# Fitting a nanobody to a DUF2461 domain-containing protein

Aromatic rings favor being covered by other nonpolar groups, while charged and polar side chains need new partners when they lose their water. The site on this DUF2461 domain-containing protein mixes both kinds, so a binder has to satisfy them side by side. Every structure and effect described here comes from a computed model of the interface, not from measurement.

The target sequence: MAEVFRFLKELKENNNREWFNAHKEWYLAVKARHEDFINQVIPALAVTEPDVDGLTAKDCIFRIYRDVRFSPNKEPYKTHIGAYMVKGGKQSPRAGYYVHIEPGNCMIGGGIWCPEPSLLKALRKDVYDNIDEFTGILRDAKFQKYYVLEGEKLKKVPAPFPADFPEGDLLKYKSYTVSNYVPDSFFEREDVVERCVERLLLMQPFNRFLNYTVEETWR

The starting binder, a 121-residue nanobody: QVQLVETGGGLVQPGGSLRLSCTASGFSFSRSSMHWVRQAPGKGLEWLSSIKPDGDTTSYADSVKGRFTISRDNAKNTLYLQMNSLQPDDTAVYFCARTLEIFFNIDDPYWGQGTQVTVSS

Computed backbone of the complex, before any changes:
Amino acid sequence: MAEVFRFLKELKENNNREWFNAHKEWYLAVKARHEDFINQVIPALAVTEPDVDGLTAKDCIFRIYRDVRFSPNKEPYKTHIGAYMVKGGKQSPRAGYYVHIEPGNCMIGGGIWCPEPSLLKALRKDVYDNIDEFTGILRDAKFQKYYVLEGEKLKKVPAPFPADFPEGDLLKYKSYTVSNYVPDSFFEREDVVERCVERLLLMQPFNRFLNYTVEETWR
Amino acid sequence: QVQLVETGGGLVQPGGSLRLSCTASGFSFSRSSMHWVRQAPGKGLEWLSSIKPDGDTTSYADSVKGRFTISRDNAKNTLYLQMNSLQPDDTAVYFCARTLEIFFNIDDPYWGQGTQVTVSS
């Protein structure tokens, strides 16, 4: 994984098509190493999380290319590589597991990123109706040691919930995601697959809570 | 499967107006950023406008700012482009496109088939 970090650091300093094309073989080796890593994580995670069974790295990994046709930012490449392991693939509405490799900004996390409005309403309702269970998950000692619920919020508790609901802040999120930022060295150890899976499984109760709502909404 | 279908194109005189629609199916429209892009004869793709899932965060290319207005109706899975003060150099095939952000990543875009807009006297 040290080669992956070296490549991403160099790409950040040389984010243009000319440099990338001149180093295309280097990128392809980095991509293959990332795919190999994720293809080891998936079956190990699937032992305890059957929702990811049958996925491959190619189902989960995001491309390095940025589509500058839709953005004022014209840098052609991402300076990170990510994988999102979720039942049904990356575009599934279900909660899943995310691994982010970016020099100085590595993260292990998951949940549901930016759910559609109808699902978000259902998620908030289930959080409200089951607040003791939800806070119990978030405040469990093992979970809380590593993960924090974070993200963009509404300014006010949304209707129809009471404005003075004691845990009303938990109803303001636009996504239900948790994150654990780790040093780059986390990915440089020989036991990284086992450590990554162990870390991901600590958030499984959070994903299961959210996925109960998803499965009830979708039937 | 995934479909984006543009309608509302046609022939219009210079100075005229058209409203394009893009109806979406097979993916979560309300989670997606949506875009309008055009391709004039013999030219490359030109980005025109984008709108985020919230419906309020919009952006425009300088070439259309003030004349074109992007909007969306998430309940109807429909994207709109109001085009005013059309000129002959606005003649193009107009495409809608979809991107989805998942954690810090944007996945590959989906594209519609396009609708022809011709501005001619």

Numbering is sequential along each chain and follows no antibody scheme.

Mutant 1. F103H changes a CDR3 phenylalanine that lies against the target's Tyr84, Tyr98, Gly110, Trp113 and Thr177. When it comes to this substitution, predicted binding gets worse. The mutant has no reliable docked structure, but a smaller, more polar ring plausibly suits these aromatic neighbors less well.

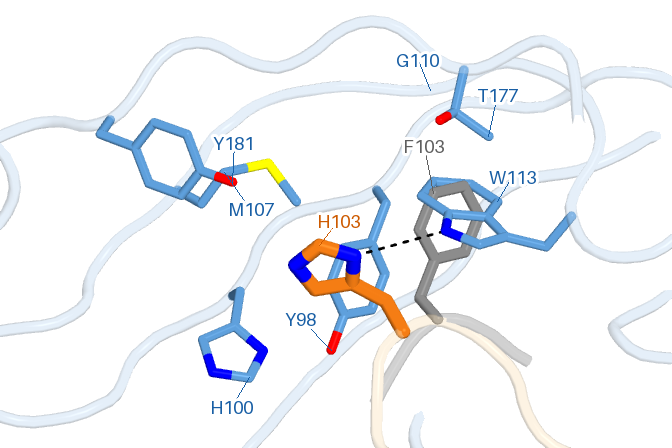
F103H, with the old side chain gray, the new one orange and target residues, including Tyr98, His100 and Trp113, blue. Each close-up shows one of several predicted models, with close polar atoms joined by dashes; the text follows the consensus of the predictions, so the two can differ.

Mutant 2. F103G removes the same side chain from among the target's Tyr84, Tyr98 and Trp113. Applied to the starting design, it is predicted to disfavor binding. The new contacts are uncertain, though glycine would probably leave a gap and loosen the loop.

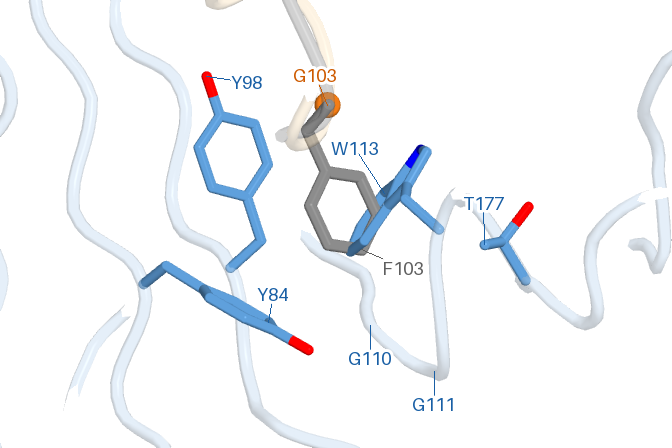
F103G near target residues Tyr84, Tyr98 and Trp113.

Mutant 3. I102E puts a charge in place of a CDR3 isoleucine that rests on the target's Phe62, Tyr84 and Lys90. Following this change, the modelled complex shows impaired binding and no dependable geometry. Burying a carboxylate beside aromatic rings may cost more than pairing with the lysine could repay.

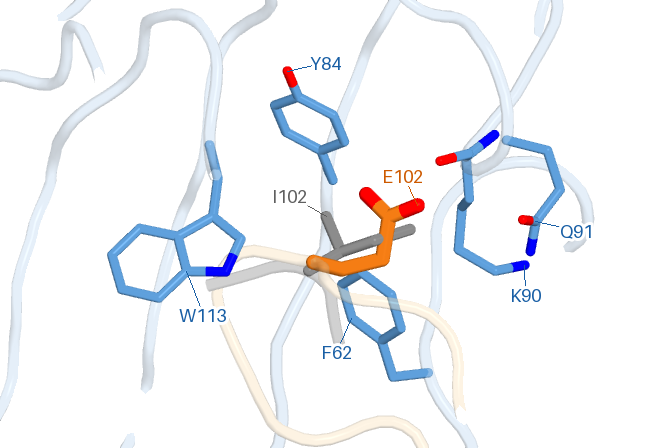
I102E near target residues Phe62, Tyr84 and Lys90.

Mutant 4. I106L shifts the branch point of a CDR3 side chain that only grazes the target's Lys78. Under this substitution, the interface is expected to become weaker. The mutant cannot be placed with confidence, and so faint an original contact does not explain the loss.

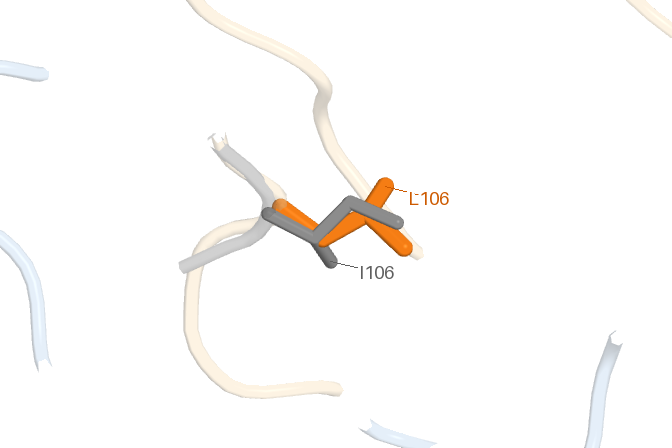
I106L, with no target residue close enough to be drawn.

Mutant 5. P109L replaces a proline late in CDR3 that touches the target's Phe70. The computed outcome is a less stable complex, whose arrangement is unclear. Leucine is also nonpolar, so what goes missing may be proline's restraint on the backbone.

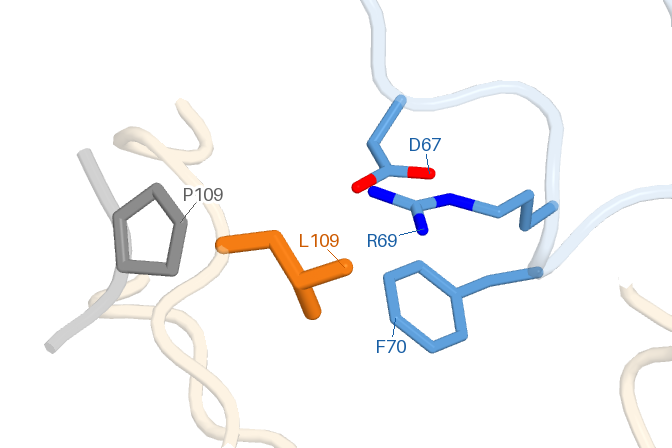
P109L near target residues Asp67, Arg69 and Phe70.

Mutant 6. D108P changes the CDR3 aspartate that lies against the target's Arg63 and forms a salt bridge with it. With proline in place, the binder is predicted to underperform the starting design. No trustworthy structure emerges, and either the lost charge or a newly constrained backbone could be responsible.

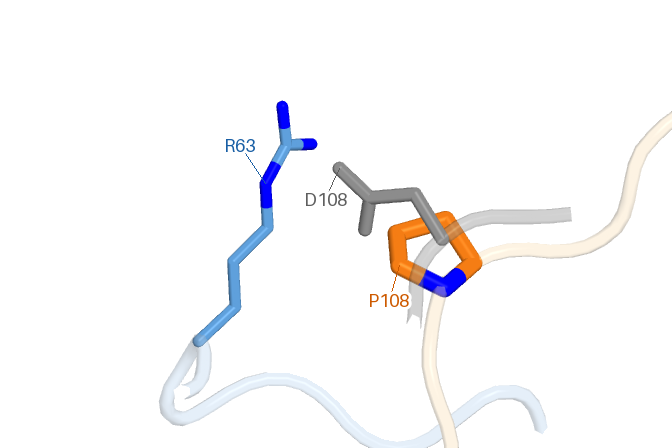
D108P near target residue Arg63.

Mutant 7. E101M exchanges a CDR3 glutamate, in marginal contact with the target's Trp113, for an uncharged, flexible side chain. In this case, predicted binding gets worse. Where the methionine settles is unknown, and the glutamate's light contact offers no clear explanation.

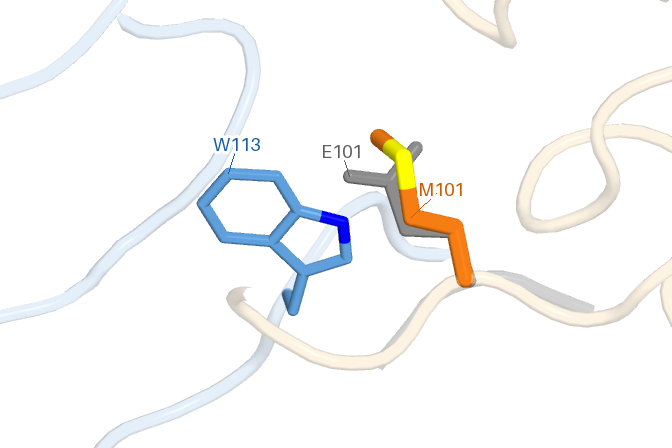
E101M near target residue Trp113.

Mutant 8. F103M offers a flexible nonpolar chain to the target pocket where Tyr84, Tyr98 and Trp113 surround the binder's phenylalanine. Applied to the starting design, still the best design so far, it disfavors binding in the model and yields no reliable placement. Together with histidine and glycine, this suggests that the pocket prefers a side chain that is both flat and nonpolar.

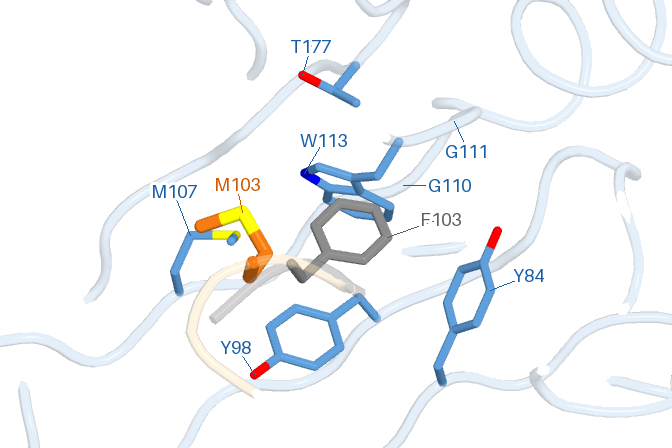
F103M near target residues Tyr84, Tyr98, Met107 and Trp113.

Mutant 9. S32Y enlarges a CDR1 serine that has no consistent contact with the target. Following this substitution, the complex shows greatly improved predicted binding, and S32Y is carried forward. Tyr32 itself only brushes the target's Gln91. In CDR3, Leu100 now reaches the target's Lys90 and Phe103 its Met107, while Arg98 loses a hydrogen bond to the target's Gln91 and Pro109 leaves its Phe70. The tyrosine's own contact seems too small for such a gain, so it may act by supporting CDR3 in a better position.

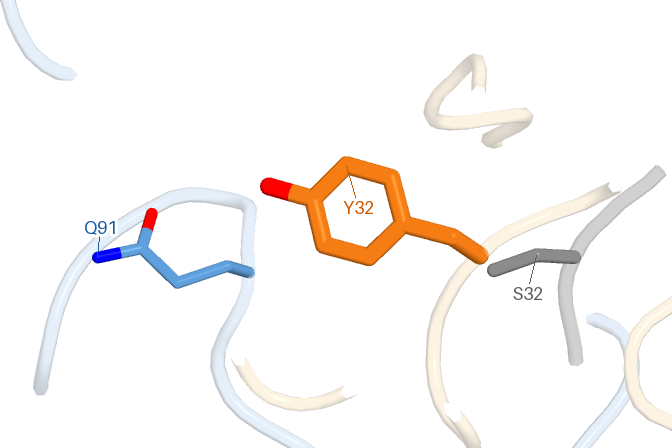
S32Y near target residue Gln91.

Mutant 10. R31S shortens a CDR1 arginine that, in the S32Y design, leans on the target's Gln91 and hydrogen bonds to the backbone of its Ser92. Under this change, the interface is expected to be about as strong as before, and Arg31 stays. Serine makes no lasting contact, which suggests that the arginine's interactions bring little net benefit.

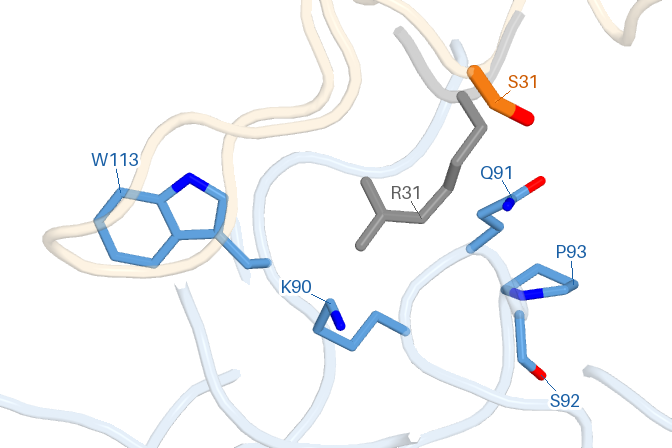
R31S near target residues Gln91, Ser92 and Pro93.

Mutant 11. P53L alters a CDR2 proline that skims the target's Cys114, Glu116 and Pro117. The predicted outcome is a complex of about the same stability, so the substitution is not kept. Leucine sits more firmly against Cys114 and Glu116, and the binder's Glu101 settles on the target's Trp113. However, Leu100 and Phe103 lose the target's Lys90 and Met107, respectively, so gains and losses may cancel.

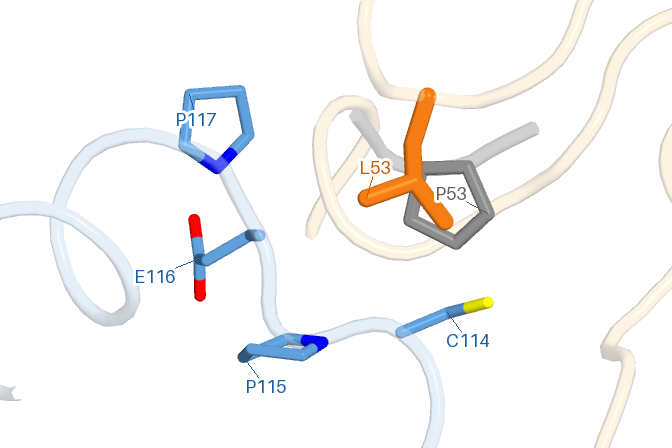
P53L near target residues Cys114, Glu116 and Pro117.

Mutant 12. F103N puts a small amide in place of the CDR3 ring that now touches the target's Met107 as well as Tyr84, Tyr98, Gly110, Trp113 and Thr177. With asparagine there, the modelled binder underperforms the best design so far. Asn103 keeps only Tyr98 and Trp113, forming a hydrogen bond to the latter. The binder's Phe104 loses its backbone hydrogen bond to the target's His80, although Arg31 gains contacts in CDR1. As with the other replacements here, the likely cost is the loss of a broad nonpolar ring.

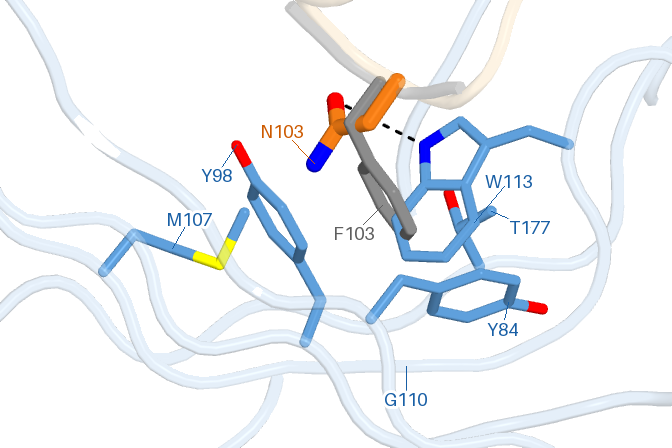
F103N near target residues Tyr84, Tyr98 and Trp113.

Mutant 13. D54Y brings a bulky ring to CDR2, where aspartate touches the target's Cys114. As for predicted binding, it gets worse. Tyrosine meets the target's Pro117 instead, CDR1 contacts rearrange around the target's Glu116, and Leu100 and Phe103 again lose its Lys90 and Met107. The added bulk may shift the binder, or the negative charge may be missed.

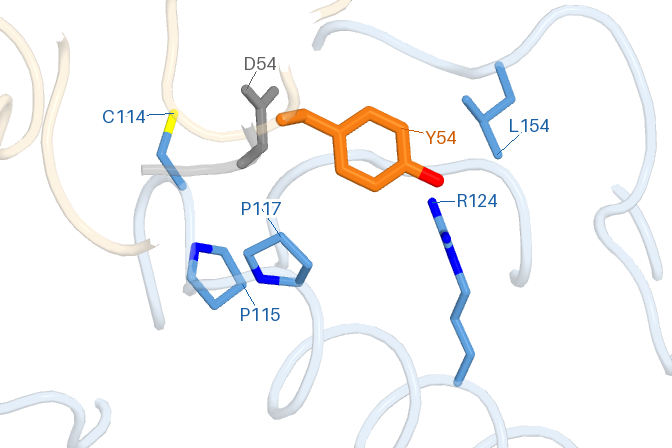
D54Y near target residues Cys114, Pro115 and Pro117.

Mutant 14. L100S trims a CDR3 leucine that lies along the target's Lys90 and Gln91. Applied to the best design so far, it is computed to disfavor binding. Serine scarcely reaches Gln91, and the binder's Phe103 loses the target's Met107. Leucine probably helps by covering the hydrocarbon stems of these polar target residues, which serine is too short to do.

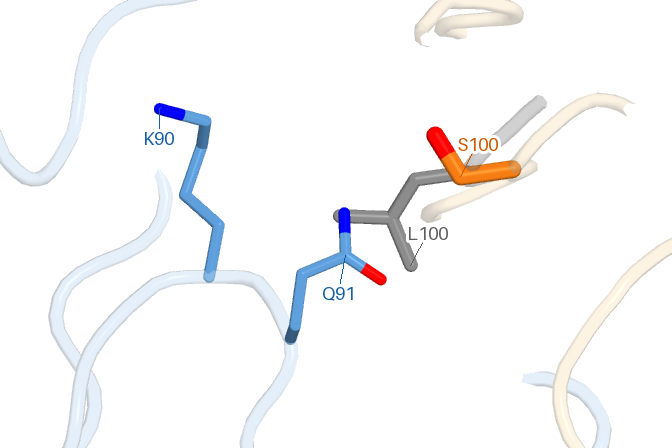
L100S near target residues Lys90 and Gln91.

Mutant 15. S30H replaces a CDR1 serine that both touches and hydrogen bonds to the target's Glu116. Following this substitution, the modelled complex shows impaired binding. Histidine keeps the contact but not the hydrogen bond, so the small hydroxyl seems better placed for that carboxylate. New contacts from the binder's Arg31 and Pro109 to the target's Pro93 and Phe70 apparently do not compensate.

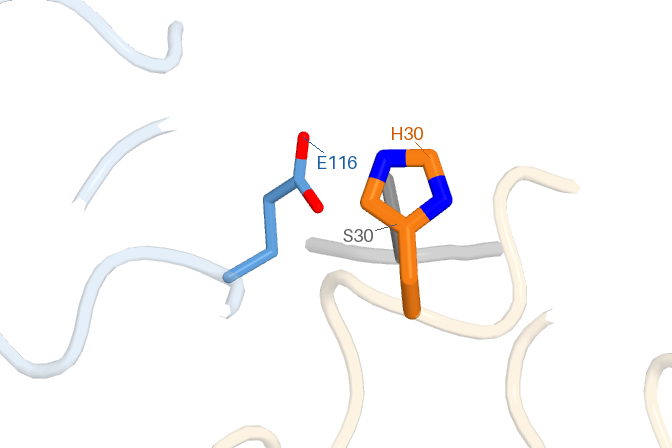
S30H near target residue Glu116.

Mutant 16. D107E adds a methylene to a CDR3 aspartate that now rests against the target's Phe62 and Arg63. Under this substitution, the interface is predicted to become stronger, and D107E is kept. Glu107 retains only Phe62, but polar contacts appear elsewhere. The target's Lys174 gains a salt bridge with the binder's Asp54 and a hydrogen bond with its Thr57, and the binder's Asn105 hydrogen bonds to the target's Lys78. Some packing by the binder's Ser30, Leu100 and Phe103 is lost. The longer side chain may reseat the binder so that the new pairings outweigh those losses.

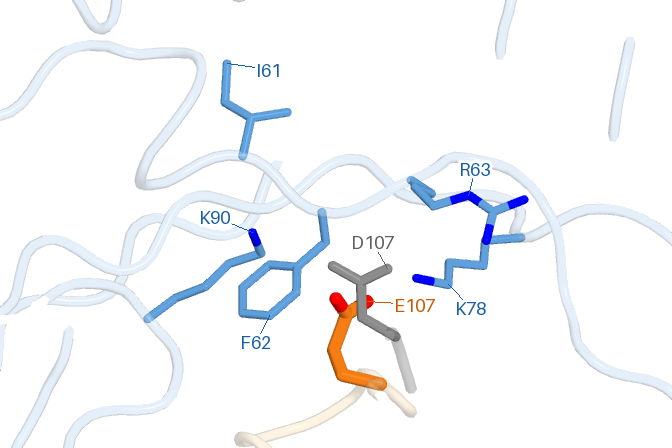
D107E near target residues Phe62, Arg63 and Lys78.

The best design overall combines S32Y and D107E. Its predicted binding is far better than that of the start, with moderate confidence in the modelled interface.

The final sequence: QVQLVETGGGLVQPGGSLRLSCTASGFSFSRYSMHWVRQAPGKGLEWLSSIKPDGDTTSYADSVKGRFTISRDNAKNTLYLQMNSLQPDDTAVYFCARTLEIFFNIEDPYWGQGTQVTVSS

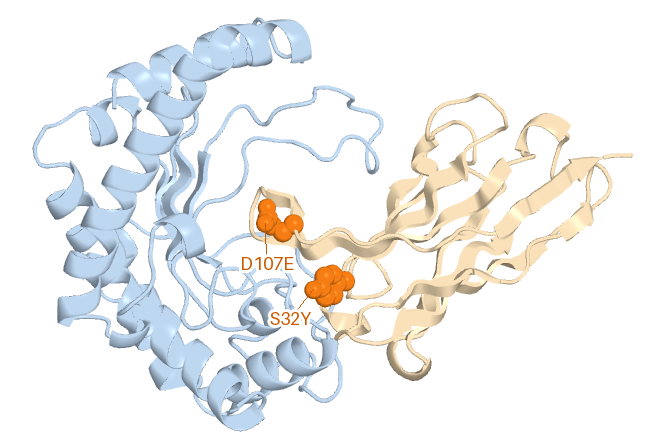
The whole final complex, with the target pale blue, the binder pale orange and the side chains changed by S32Y and D107E as orange spheres.

Against this target, the predictions favor an interface built on nonpolar CDR3 side chains: Phe103 among the target's Tyr84, Tyr98 and Trp113, Ile102 against its Phe62 and Tyr84, and Leu100 along its Gln91. The binder's Phe104 backbone and Asn105 add hydrogen bonds, while framework residues Leu45, Trp47 and Trp111 cover the target loop around Arg69 and Phe70, though none of these positions is varied here.

Around that core, the predictions favor tyrosine at binder position 32 and glutamate at 107, both apparently acting indirectly. They also favor keeping the hydroxyl of Ser30, the acidic Asp54, Glu101 and Asp108, and the possibly loop-shaping Ile106 and Pro109. Positions 31 and 53 each tolerate the one alternative tried. The changes to avoid are small polar or charged residues in the nonpolar core, and giving up the phenyl ring at 103, even for a new hydrogen bond.